The target was small ribosomal subunit protein bS20 from a Phycisphaerales bacterium. Its site lay almost entirely on helices, where hydrophobic side chains sat among lysines, arginines and an aspartate.

Target sequence: MAHSLSSKKRIRQNTKRRALNRARKSALKGKVRAVTEAFVHRQVGEAEKNLHEAIRALDRAASRGTVHRNAAARKKSRMVRRLASEKSKAASA

Starting minibinder, 65 residues: PIEESERELERVLERLSPEEAEAFRVMVEAARERGMSPDGFQQSLDLMIEVAEEIAEERAREAAQ

Backbone model:
Amino acid sequence: MAHSLSSKKRIRQNTKRRALNRARKSALKGKVRAVTEAFVHRQVGEAEKNLHEAIRALDRAASRGTVHRNAAARKKSRMVRRLASEKSKAASA
Amino acid sequence: PIEESERELERVLERLSPEEAEAFRVMVEAARERGMSPDGFQQSLDLMIEVAEEIAEERAREAAQ
């Protein structure tokens, strides 16, 4: 009888939290699209920038239980550039 | 649990383009490196799953036209 309606991550039960999550979800989705477009066009620098913004949007959405993590952001840029360079080269072929 | 959410995300990523899937994978690794609490990381994964599902559904609708 009870359908798995709540199996969609049970966000709908928190009315106040639901509105906040929707805005953050929309922002994250836009950032992900910007990242993928940069990858497709082999724009490594733009992909890195857009990925940083996506990570920030993710961090804001998951702030519950989060502790301070300021220093790690700079290291992510190096990792992202390495990954994007390898993937973009392959996609162009 | 986190492992289950990671597996669920990977299942959804299979429906996306390689570029989209890689973007999500890099975001997961970045979140892991941040040292988030287990609850924070779990919420990050859940959010990514929802967004990836929305993108996959949009692509499926476009392909059906």

All structures and binding outcomes here came from computational prediction, and none was measured. Each mutant was made from, and compared with, the best design so far, called the incumbent.

## Mutant 1: F24->D/D39->T

Binder F24, in helix 2, rested against target V32, while binder D39, in helix 3, had no stable contact. The variant was predicted to be less able to bind the target. No reliable pose emerged, but putting a carboxylate beside a hydrophobic valine was a plausible cost.

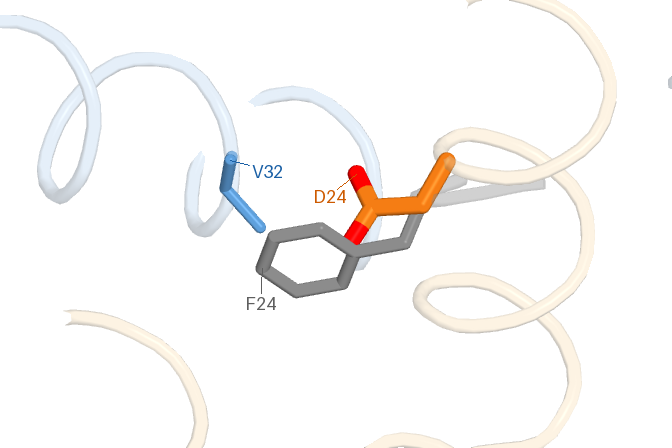
F24->D near target V32, overlaid on the earlier pose, with the old side chain gray, the new one orange and target residues blue. The close-ups each come from a single predicted structure, whose polar contacts are dashed; some don't hold up in repeat predictions, and the text doesn't count them.

## Mutant 2: M27->N/Q43->H

Binder M27, in helix 2, touched target V32 and A54, and binder Q43, in helix 3, met target A62. After these substitutions, the binder was expected to bind more loosely. It could not be placed with confidence. Short, polar asparagine may have suited methionine's nonpolar surroundings poorly, though histidine could have contributed.

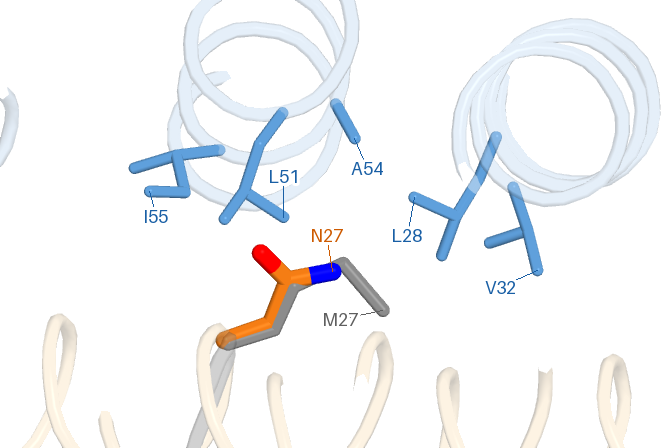
M27->N, overlaid on the earlier pose, among target L28, V32, L51, A54 and I55.

## Mutant 3: V28->A/L47->I

Binder V28, in helix 2, had no consistent partner, while binder L47, in helix 3, lay against target K25 and L28. The predicted verdict was a gain, and this mutant became the incumbent.

In a shifted pose, I47 touched target K25, L58, A61 and A62, although binder E54 lost its salt bridge to K25. Isoleucine branches nearer the backbone and may have fitted this surface better, but neither substitution was tested alone.

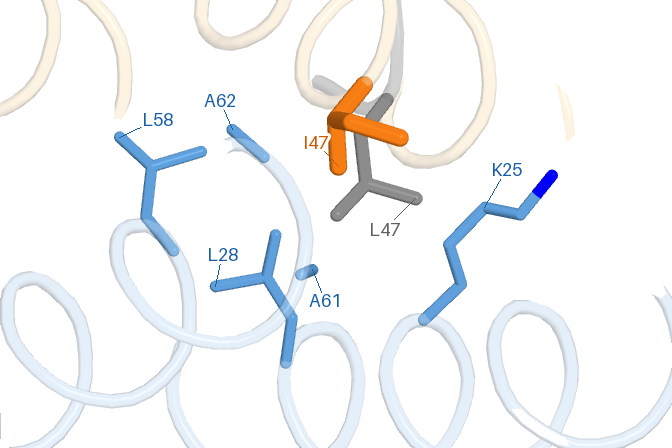
L47->I with target K25, L28, L58, A61 and A62.

## Mutant 4: A31->K/Q43->H

Binder A31, in helix 2, made no lasting contact, and binder Q43 touched target A62. Against the incumbent, the computed outcome was strongly negative for binding, with no trustworthy pose. Q43->H had now appeared in two losses, which made it suspect, although a long, charged lysine might also have crowded position 31.

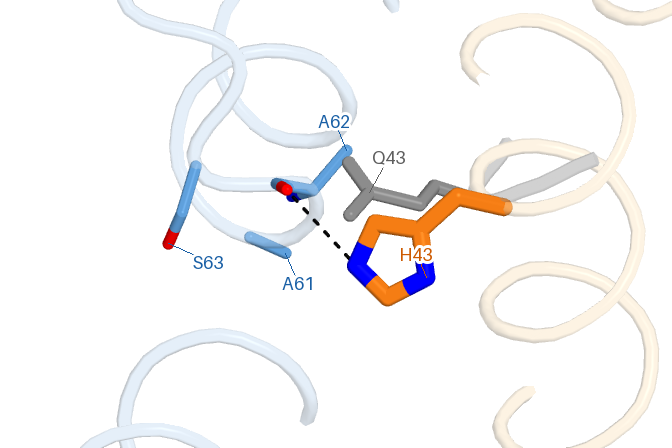
Q43->H beside target A61, A62 and S63.

## Mutant 5: E20->D/E50->M

Binder E20, in helix 2, touched target T36, and binder E50, in helix 3, formed a salt bridge with target K25. The variant was predicted to be far less able to bind. Its placement was uncertain. Methionine cannot form an ion pair and aspartate has less reach than glutamate, so either substitution could have mattered.

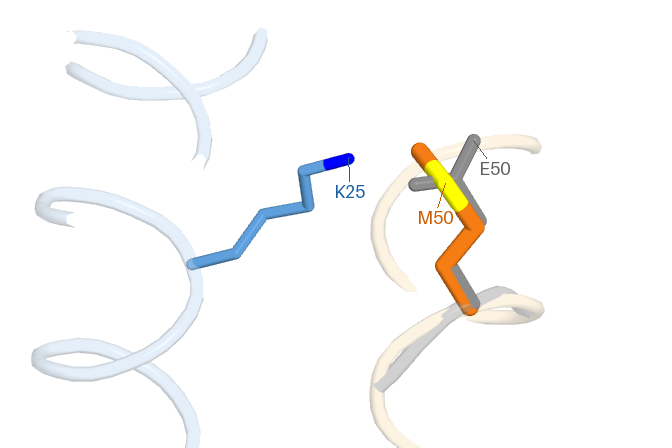
E50->M near target K25, overlaid on the earlier pose.

## Mutant 6: A23->Y/M27->F

On binder helix 2, A23 contacted target V35, and M27 contacted target V32 and A54. With both replaced, the binder was expected to bind much more loosely. No convincing complex formed in the model, perhaps because two bulky rings held the helix away from the target.

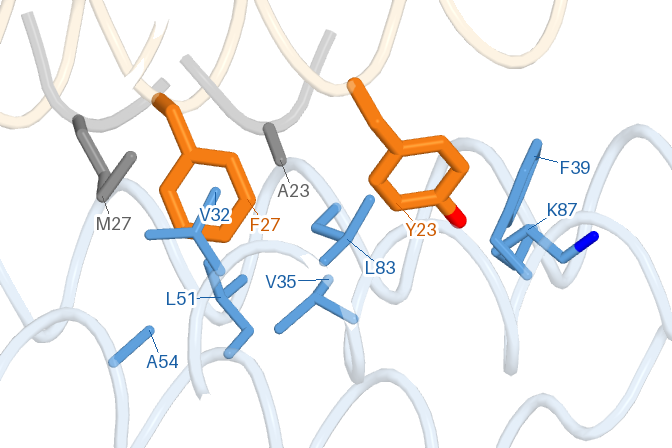
A23->Y/M27->F with target residues including V32, V35, F39, L51 and A54.

## Mutant 7: E14->A/S44->A

Binder E14, in helix 1, had no stable contact, while binder S44, in helix 3, sat against target L58. The predicted verdict was a large gain, and both substitutions were carried into the new incumbent.

A44 still touched L58, and A14 remained without a partner. As the pose shifted, binder E19 gained a salt bridge to target R42, binder E20 moved from target T36 to V40, and binder A23 reached T36. Binder E19 and M27 let go of target F39 and A54, respectively. Removing a hydroxyl beside leucine may have helped, as may alanine's preference for helices at either position.

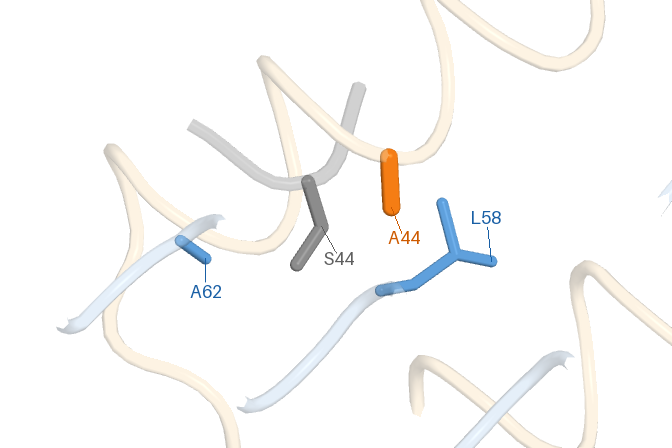
S44->A with target L58 and A62.

## Mutant 8: V26->S/M27->F

Binder V26, in helix 2, touched target F39 and L51, while binder M27 met target V32, V35 and L51. Relative to the new incumbent, the computed outcome was strongly negative.

S26 kept only F39, whereas F27 added target A54, I55 and L58. The pose moved, making new contacts elsewhere but detaching binder E19 and E20 from target V40 and breaking the bridge to target R42. The ring's extra contacts apparently did not repay these losses and the removal of a hydrophobic valine.

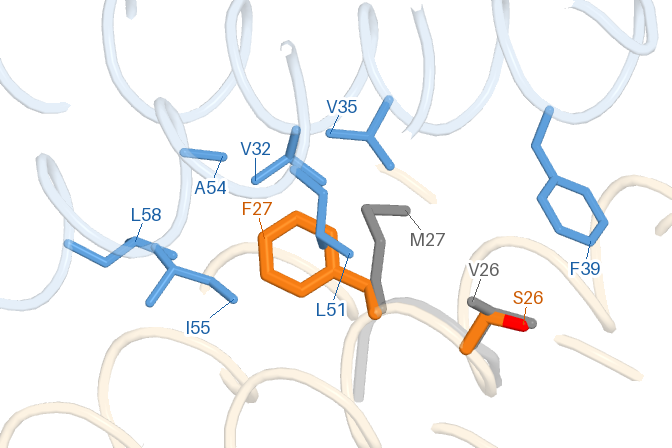
V26->S/M27->F, with the old binder overlaid on the new pose, among target V32, V35, F39, L51, A54, I55 and L58.

## Mutant 9: E50->G/E54->Y

On binder helix 3, E50 formed salt bridges with target K25 and K29, and E54 with target K29 and R33. The variant was predicted to be far less able to bind, and it had no dependable pose. Removing two acids opposite a basic patch was a likely cause, and flexible glycine may also have weakened the helix.

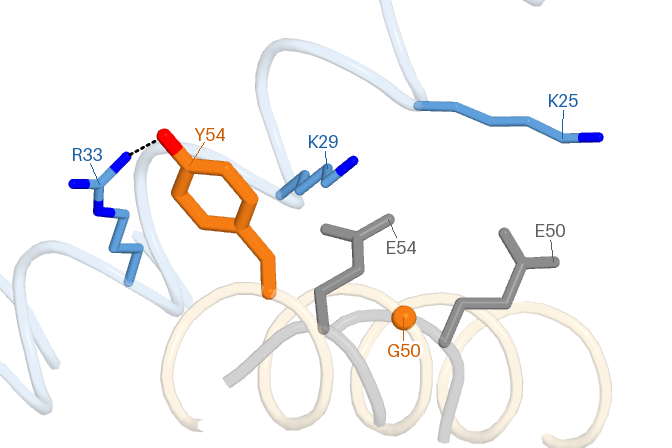
E50->G/E54->Y with target K25, K29 and R33.

## Mutant 10: E50->V/E58->L

Binder E50 paired with target K25 and K29, and binder E58, farther along helix 3, paired with target R33. After the substitutions, much looser binding was expected. The model could not settle on a pose. Valine and leucine presumably could not replace the attraction of opposite charges, though their separate effects were unknown.

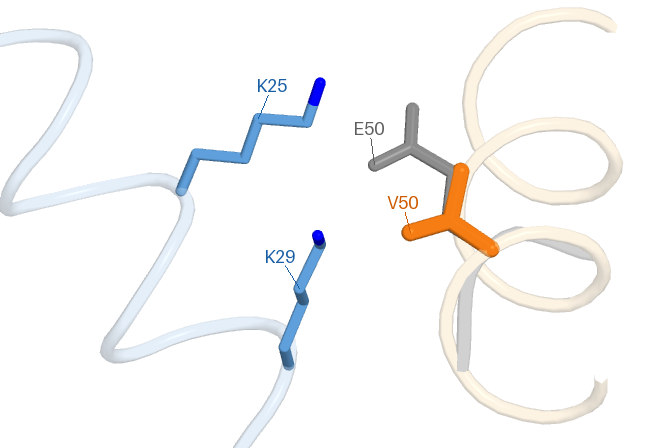
E50->V near target K25 and K29, overlaid on the earlier pose.

## Mutant 11: E29->L/G35->R

Neither binder E29, in helix 2, nor binder G35, in the following loop, consistently touched the target. The predicted verdict was neutral, so the incumbent stayed. The pose shifted, but neither new side chain found a stable partner, which probably explained the tolerance.

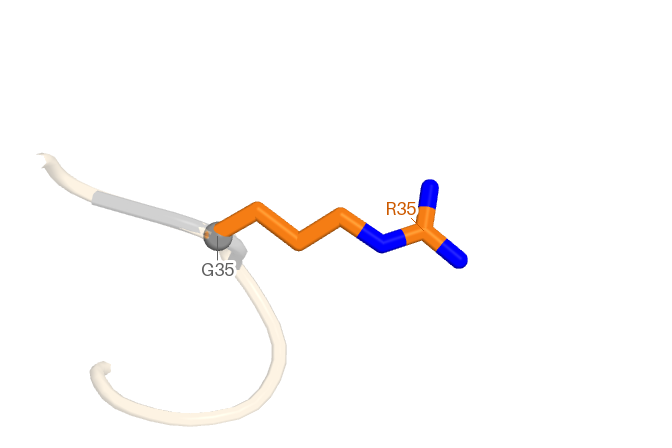
G35->R, with the old binder overlaid on the new pose and no target residue close enough to draw.

## Mutant 12: E19->V/A44->M

Binder E19, in helix 2, touched target V40 and bridged to target R42, while binder A44 met target L58. The computed outcome was strongly negative for binding.

V19 touched target F39 and V40 without the salt bridge, and M44 kept L58. Binder E20 lost target V40, and binder A23 lost target V35. Methionine may have been too large for a close-fitting position, although valine's share could not be separated.

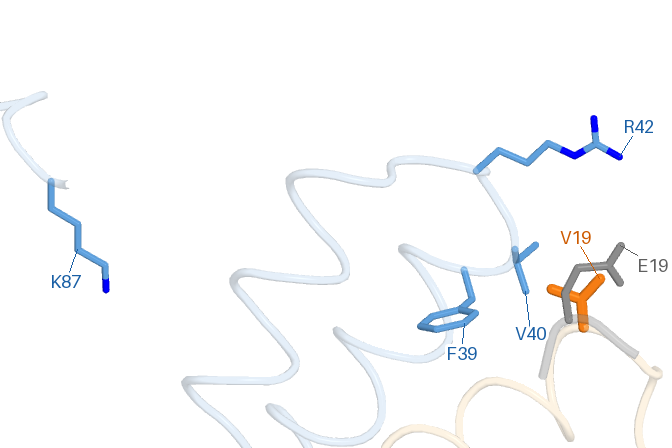
E19->V with target F39, V40, R42 and K87.

## Mutant 13: E22->Q/E33->S

In binder helix 2, E22 lay against target F39, and E33 only grazed target K75 and M79. The variant was predicted to be about as able to bind as the incumbent, and was not adopted. Q22 kept F39 and S33 had no stable contact, suggesting that neither negative charge was essential.

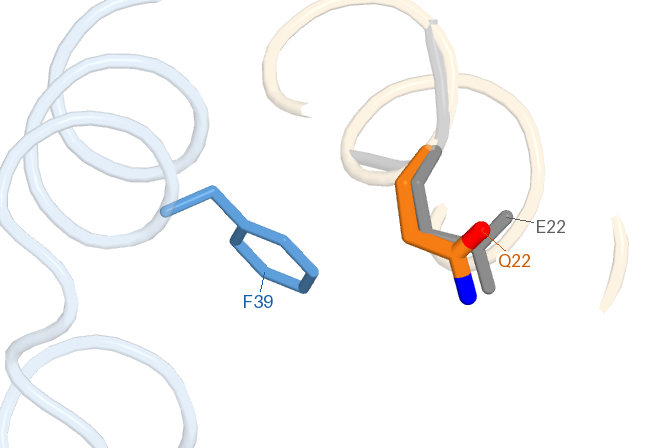
E22->Q beside target F39, with the old binder overlaid on the new pose.

## Mutant 14: E20->D/A23->L

Binder E20 touched target V40, and binder A23 nestled among target V35, T36 and F39. After these substitutions, the binder was expected to bind far more loosely.

D20 hydrogen-bonded to T36, and L23 touched target V32 and V35. The shifted pose added contacts along binder helix 3, but binder E19 lost target V40 and R42, and binder E22 lost target F39. Leucine's bulk may have displaced this end of helix 2, though the shorter acid could also have been responsible.

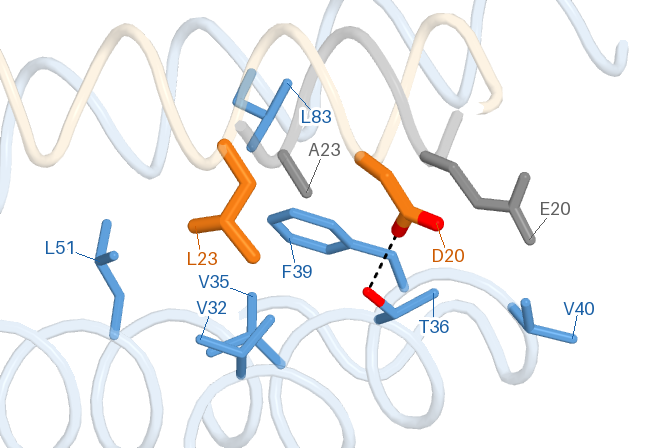
E20->D/A23->L with target residues including V32, V35, T36, F39 and V40.

## Mutant 15: A23->T/A44->M

Binder A23 faced target V35, T36 and F39, and binder A44 faced target L58. The predicted verdict was a large loss.

T23 kept V35 and T36, and M44 kept L58. However, binder T23 and V26 both lacked contact with F39, binder E19 lost target V40, and binder I47 lost L58. As in earlier mutants that enlarged these alanines, added volume seemed to disturb the neighbouring contacts.

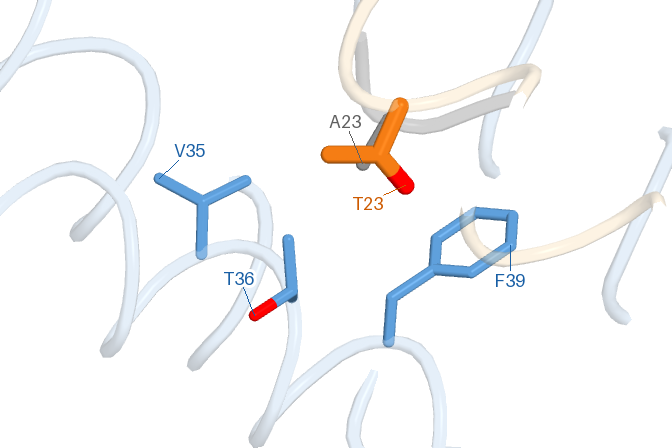
A23->T with target V35, T36 and F39.

## Mutant 16: E20->H/R34->M

Binder E20 touched target V40. Binder R34, in helix 2, leaned on target I55 and formed a salt bridge with target D59, close to the like charge of target K76. The computed outcome was negative for binding.

H20 kept V40, while M34 kept only I55. Losing the bridge probably outweighed any relief from repulsion, although histidine may have added to the cost.

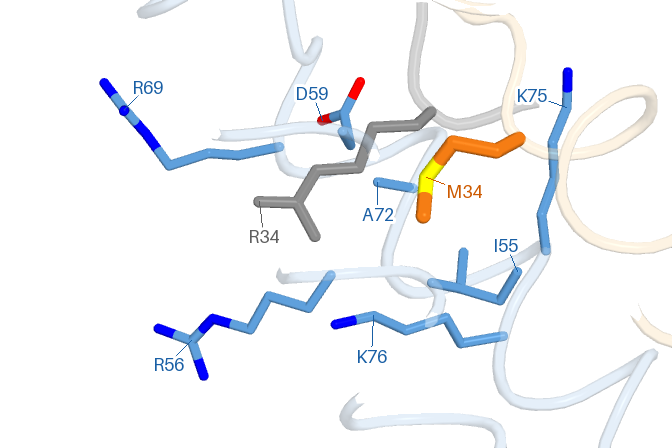
R34->M with target residues including I55, D59 and K76.

## Mutant 17: E19->M/E54->H

Binder E19 touched target V40 and paired with target R42, while binder E54 paired with target K29 and R33. The variant was predicted to be roughly as able to bind as before, and the incumbent was retained.

M19 lay against target F39, V40 and R42, and H54 had no lasting contact. Either the lost salt bridges contributed little, or methionine's packing made up for them.

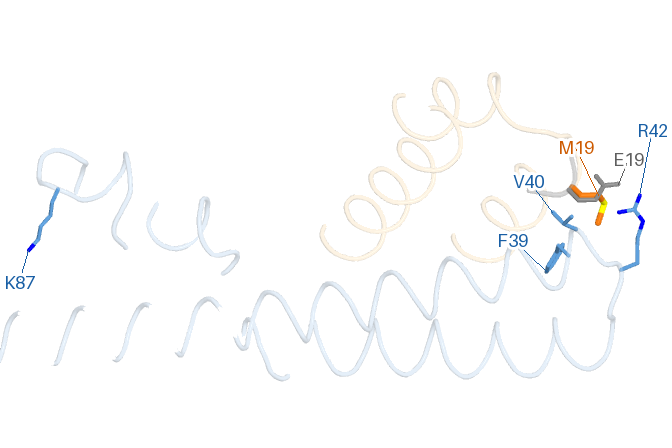
E19->M with target F39, V40, R42 and K87.

## Mutant 18: E33->P/E50->K

Binder E33 brushed target K75 and M79, and binder E50 bridged to target K25 and K29. After the substitutions, the binder was expected to bind much more loosely, and no reliable pose was found. Lysine would have faced two like charges, and proline could have distorted helix 2, so both were plausible causes.

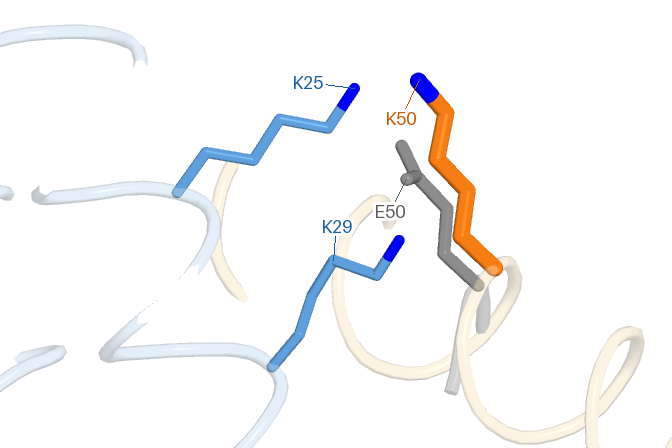
E50->K with target K25 and K29.

## What the predictions favored

The best design was mutant 7, which carried E14->A/V28->A/S44->A/L47->I and was predicted to bind far better than the starting binder.

Final sequence: PIEESERELERVLARLSPEEAEAFRVMAEAARERGMSPDGFQQALDIMIEVAEEIAEERAREAAQ

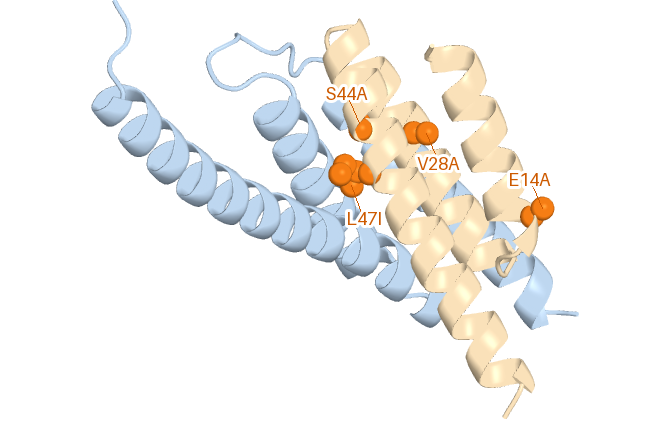
The final complex, with the target pale blue, the binder pale orange and the side chains that differ from the start as orange spheres.

The predictions favored a close-fitting nonpolar face on binder helices 2 and 3. Alanine was preferred at binder position 23, against target V35, T36 and F39, and at position 44, against target L58. Binder F24, V26 and M27 supplied larger hydrophobic side chains around target V32 and L51, and binder I47 spanned target K25 and L58. Because substitutions always came in pairs, these preferences remained inferences.

Around that face, the predictions favored complementary charge, especially glutamate at binder position 50 opposite target K25 and K29. Every mutant that replaced it fared far worse. Binder R34 opposite target D59 and binder E58 opposite target R33 had thinner support, while binder E19 and E54 could be exchanged together for methionine and histidine with little predicted change. Binder positions 22, 29, 33 and 35 also tolerated some substitutions. The changes to avoid in the binder were added bulk at 23 or 44, an aromatic ring at 27, polar side chains at 24, 26 or 27, and loss of the acid at 50.